Engineer: The target is a TetR-like C-terminal domain-containing protein from Actinomycetes. Its site mixes greasy helical surfaces with histidines, arginines and aspartates. How does a 70-residue minibinder cover the nonpolar parts without leaving buried polar groups unpaired?

The target sequence is: MVRRAVPCGVADLADEIGFEAVTVSALARHFGVKDASLYSHVRNLQDLKLRVATLALTELADQAAAALAGRAGEDALIAFATTYRAYAHEHSGRYAAMRTDIPRDSPAVNAARRHSDLTRAILRGYDVEEPDQTDAVRMLHPTLHGYVHLELSGSFGHTPRPSETSWQATLTALHAVLTDWPSA

The starting binder is: RRFRRPFRRLSRKALRALALAQMAALRALDSGEFPPFFFYDSDGFNEEGKEEFKETAKENVEDLKELLKE

Analyst: We can follow that swap by swap, comparing each variant with the current lead. All structures and outcomes here are computed predictions for the interface, not measurements.

Engineer: What do A21V and A25V do to the starting binder?

Analyst: Predicted binding is far weaker, so both are dropped. In the binder's second helix, Ala21 lies against the target's Thr143 and Tyr147, and Ala25 against Pro142. With valines, no reliable bound structure emerges. Branched side chains probably don't fit here, though either swap could be responsible.

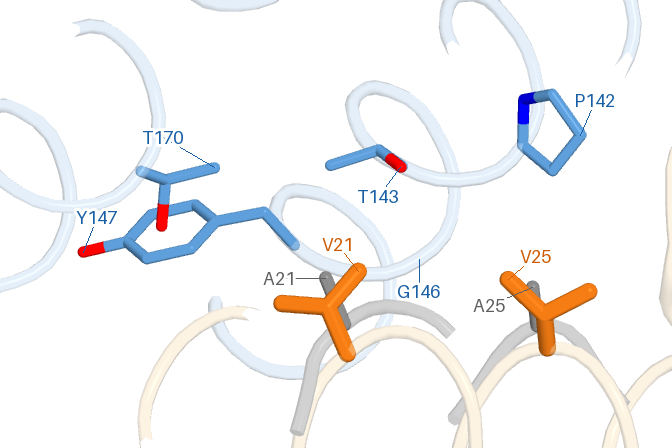
A21V and A25V near target Pro142, Thr143 and Tyr147, with old side chains gray, new ones orange and target residues blue. Here and below, any dashes link polar atoms that lie close in one sampled model; the text goes by what most predictions agree on, which may be fewer bonds.

Engineer: And A28S, further along that helix?

Analyst: It ranks higher and becomes the current lead. Ser28 keeps alanine's contact with the target's His149 and adds a hydrogen bond to His145, while the binder's Glu33 loses its hydrogen bonds to those histidines. A small hydroxyl seems to suit this polar spot.

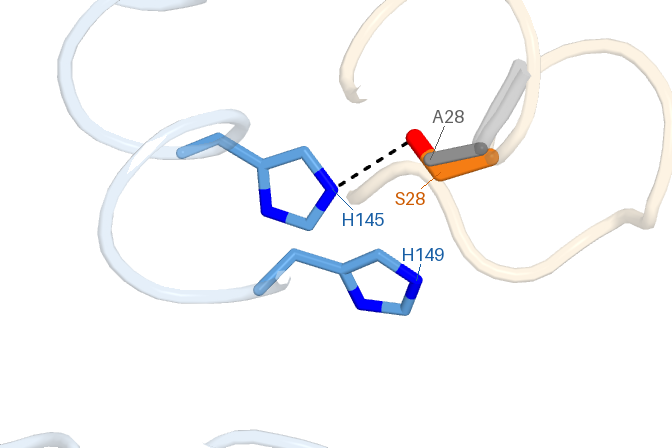
A28S beside target His145 and His149.

Engineer: What about reversing charges with K13E and E33K?

Analyst: Predicted affinity is about the same, so the lead stands. In the second helix, Glu13 still touches the target's Ala169 but not Thr165. In the binder's long loop, Lys33 gives up the salt bridge to target Arg99 yet rests against it and His149. That bridge appears dispensable.

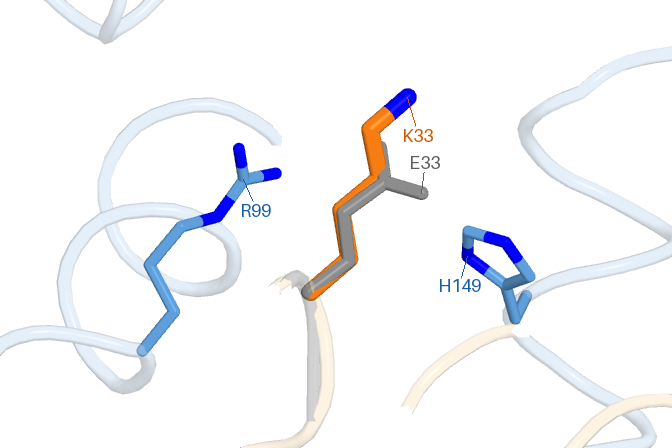
E33K with target Arg99 and His149.

Engineer: How does F3L fare in the first helix?

Analyst: It ranks level with the lead and isn't kept. Phe3 touches the target's Met139, Val177 and Trp181, whereas leucine reaches only Trp181. The binder's Gln22 picks up contact with Met139, which may compensate.

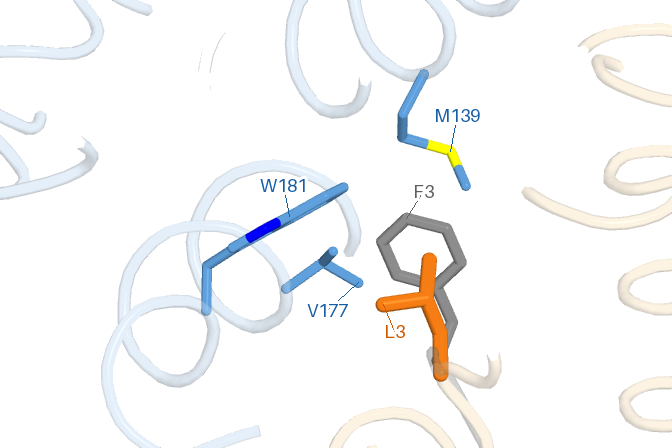
F3L near target Met139, Val177 and Trp181.

Engineer: Suppose we make R5Q and E33D.

Analyst: Predicted binding barely changes, and neither is retained. Arg5, in the first helix, forms a salt bridge with the target's Asp180 and hydrogen bonds with Ser183; glutamine makes no lasting contact. Asp33 still pairs with target Arg99 but leaves His149. Arg5's polar links apparently add little, perhaps because water competes for them.

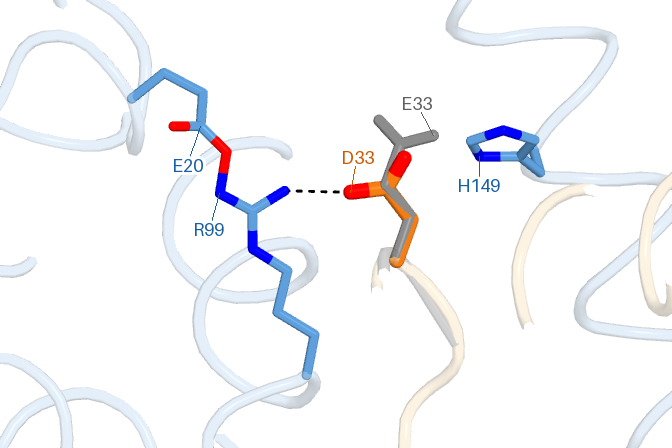
E33D with target Glu20, Arg99 and His149.

Engineer: What happens with F37N and D41S in the long loop?

Analyst: That variant is expected to be a weaker binder and is set aside. Phe37 nestles among the target's Leu57, Met98, Ala112 and His115, while asparagine retains only Leu57. Asp41 just grazes target Arg113 and Arg120, and serine instead hydrogen-bonds to Ser116. Underfilling the largely nonpolar pocket is the likely cost, although the swaps aren't separated and the binder's Phe3 also loses its contacts.

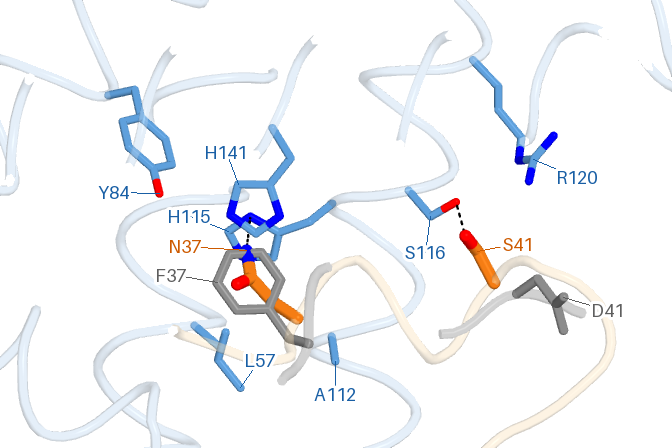
F37N and D41S among target Leu57, Ala112, His115, Ser116 and Arg120.

Engineer: Take R5L with L18R.

Analyst: The pair is computed to be strongly unfavorable and is discarded. No dependable binding arrangement is found. Arg5's links to target Asp180 and Ser183 seemed expendable with glutamine, so I suspect position 18. There, in the second helix, leucine sits against the target's Thr143 and Ala173, where arginine would probably bury an unpaired charge.

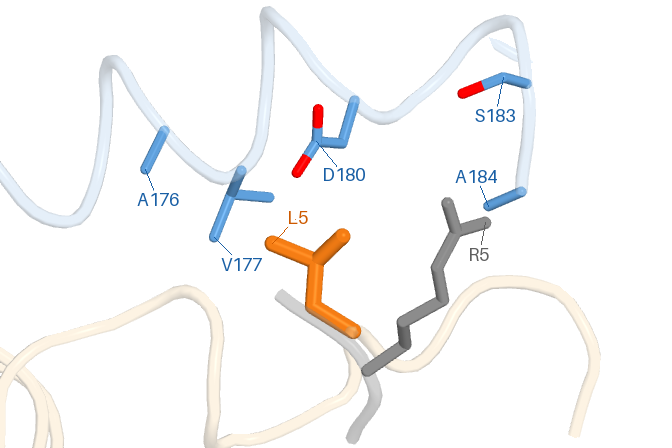
R5L near target Val177, Asp180 and Ser183.

Engineer: How about Q22N and P36K?

Analyst: Predicted binding is stronger, and both join Ser28 in the current lead. In the second helix, Asn22 preserves glutamine's hydrogen bond to the target's Thr143. In the loop, Pro36 simply leans on target Arg99 and Thr100. Lys36 adds hydrogen bonds to the backbone of Met98 and Arg99, plus a salt bridge to Asp101. Unlike proline, lysine has a backbone NH to donate, which may help, but the gain belongs to the pair.

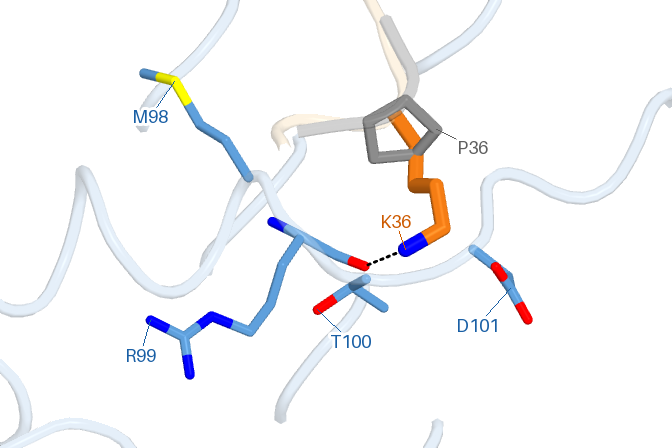
P36K alongside target Met98, Arg99, Thr100 and Asp101.

Engineer: What comes of A14E with E33D?

Analyst: Predicted affinity hardly moves, so the lead is unchanged. In the second helix, Glu14 keeps alanine's contact with the target's Ala173 and also reaches Thr172, suggesting there is spare room. Asp33 again holds target Arg99 and lets go of His149.

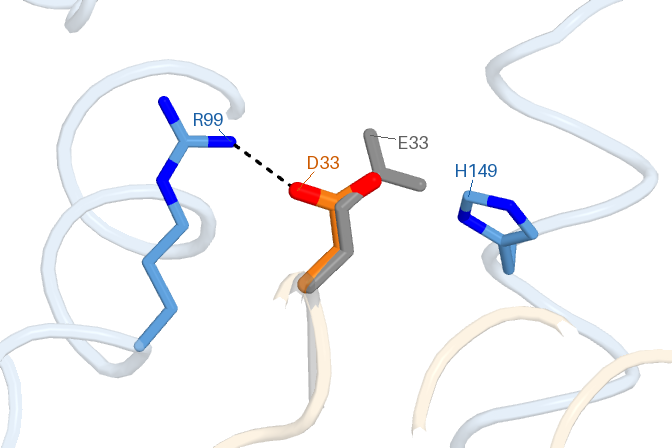
E33D next to target Arg99 and His149.

Engineer: And F37M together with F38W?

Analyst: They rank about even with the lead and aren't adopted. Met37 touches the same pocket residues as phenylalanine. Phe38 meets the target's Tyr84, His141 and His145; tryptophan leaves His145, extends to Phe80, His115 and Thr119, and hydrogen-bonds to Tyr84. The contacts don't explain why that wider reach earns nothing.

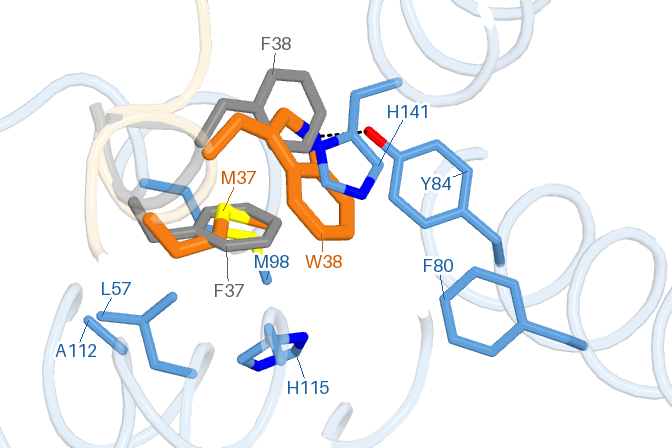
F37M and F38W among target Leu57, Phe80, Tyr84, Met98, His115 and His141.

Engineer: What does F37M do alone?

Analyst: It is computed to be neutral, so Phe37 stays. Methionine still covers the target's Leu57, Met98, Ala112 and His115. Set beside the asparagine variant, this suggests the pocket needs nonpolar bulk, not necessarily a ring.

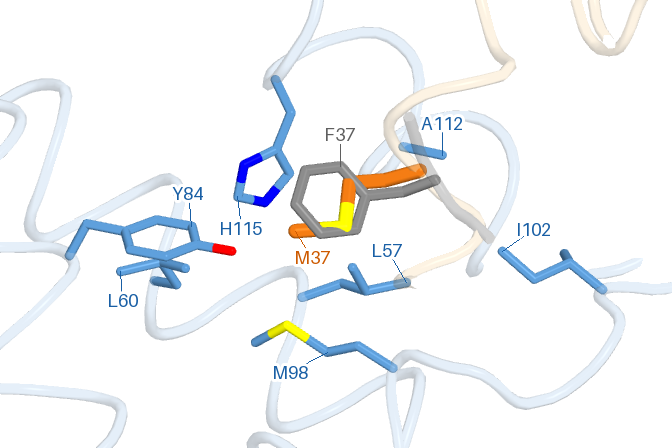
F37M with target Leu57, Met98, Ala112 and His115.

Engineer: Consider F34N and K36H, in the same loop.

Analyst: Predicted affinity is much lower, and both are rejected. Phe34 covers the target's Pro142 and His145, but asparagine abandons them to hydrogen-bond with Asp101. His36 bonds to the backbone of target Thr100 and touches Asp101, losing lysine's salt bridge and its bonds to Met98 and Arg99. Neighboring binder residues also shed contacts, so the loop probably sits less well, through either swap or both.

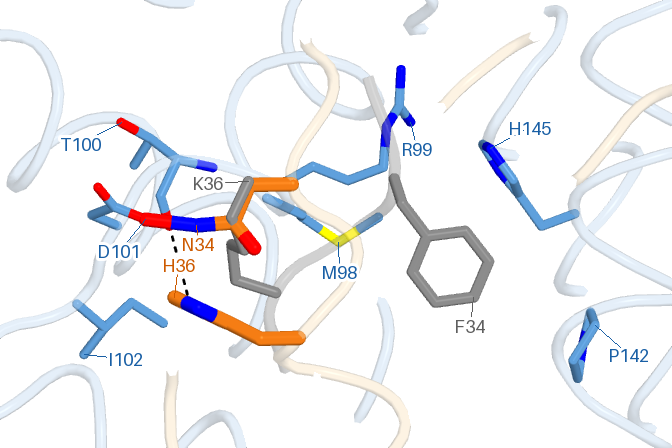
F34N and K36H near target Met98, Arg99, Thr100, Asp101, Pro142 and His145.

Engineer: What about E33D by itself?

Analyst: Predicted binding is essentially unchanged, and Glu33 remains. The shorter acid keeps the salt bridge to the target's Arg99 without reaching His149. As in the paired variants, this position seems tolerant.

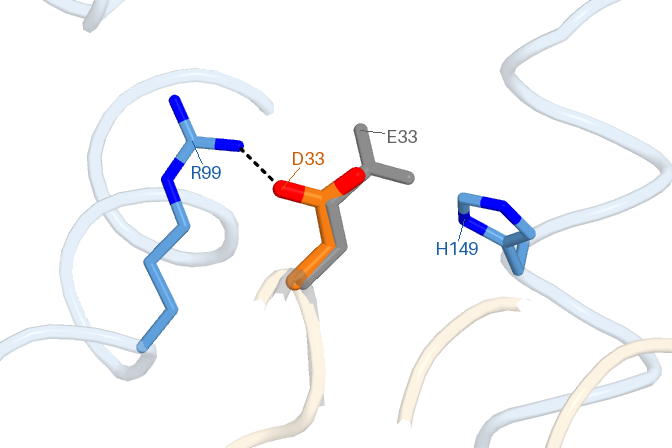
E33D shown with target Arg99 and His149.

Engineer: How do F53M and T56W fare in the third helix?

Analyst: The variant ranks lower and isn't carried forward. Met53 touches the target's Arg138 and Pro142, as phenylalanine does. Trp56 keeps threonine's contact with Arg138 and adds Asp135 and Trp181. Meanwhile the binder's Phe3 loses target Trp181, Leu20 loses Leu150, and Phe38 loses His145. The large ring may disturb existing packing, though Met53 could contribute.

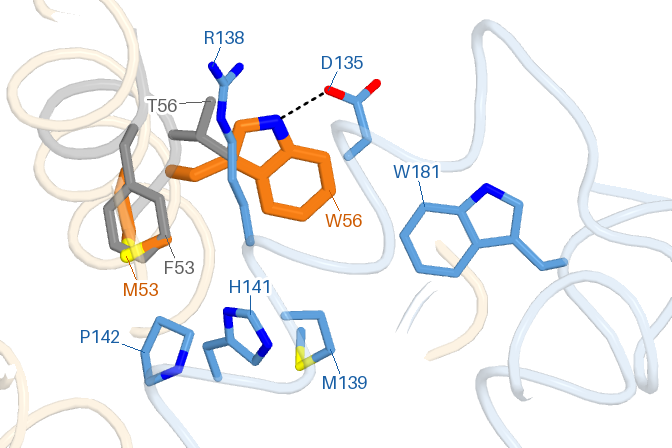
F53M and T56W near target Asp135, Arg138, Pro142 and Trp181.

Engineer: And P6L with Y40F?

Analyst: This is expected to be a stronger binder, and it becomes the current lead. In the first helix, Leu6 keeps proline's contacts with the target's Val177, Trp181 and Ala184 and adds Asp180; leucine also generally suits helices better. In the loop, Phe40 lacks tyrosine's hydroxyl and loses the hydrogen bond to target Ile102's backbone. It stays on Ala112 and gains Arg113 and Ser116, while the binder's Phe45 takes over Ile102. Better packing plausibly explains the gain, but neither swap is isolated.

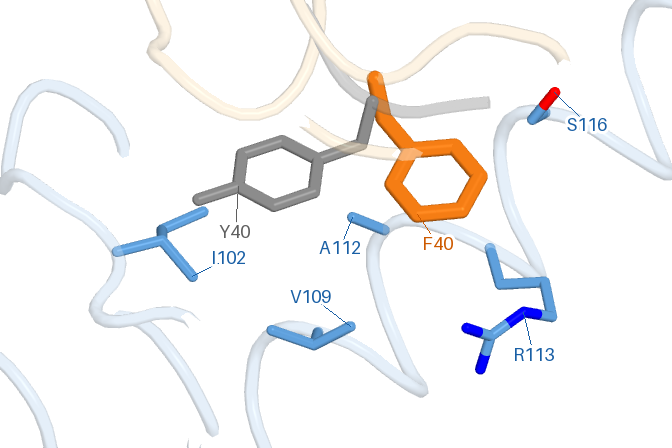
Y40F among target Ile102, Ala112, Arg113 and Ser116.

Engineer: Which design is best overall?

Analyst: That one, carrying P6L, Q22N, A28S, P36K and Y40F. Its predicted binding is far stronger than the starting binder's, and the modelled interface is confident.

Its sequence is: RRFRRLFRRLSRKALRALALANMAALRSLDSGEFPKFFFFDSDGFNEEGKEEFKETAKENVEDLKELLKE

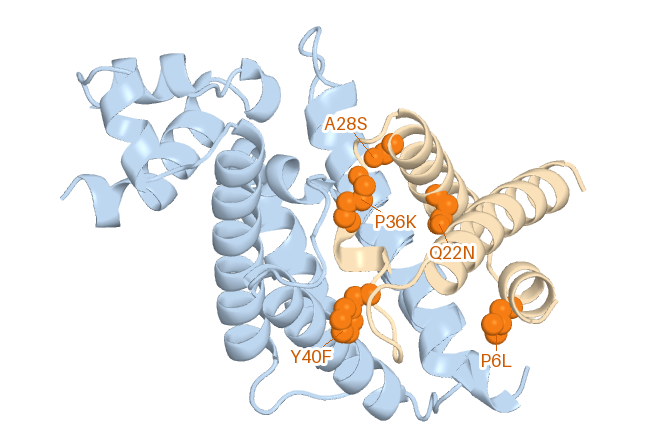
The whole final complex, with the target pale blue, the binder pale orange and the side chains that differ from the start as orange spheres.

Engineer: So what does this target want from a binder?

Analyst: The predictions favor a closely fitted second helix: alanines at binder positions 21 and 25 and leucine at 18 against the target's Pro142, Thr143, Tyr147 and Ala173, with Asn22 bonding to Thr143 and Ser28 to His145. In the loop, they favor Phe34 over target Pro142, Lys36 along the backbone of Met98 and Arg99, phenylalanine or methionine at 37, and an aromatic at 38. Binder Leu6 and Phe40 are favored together, while positions 3, 5, 13, 14 and 33 look tolerant.

The predictions argue against added bulk at 21, 25 or 56, a charge at 18, and small polar residues at 34 or 37, though each of those warnings comes from paired swaps.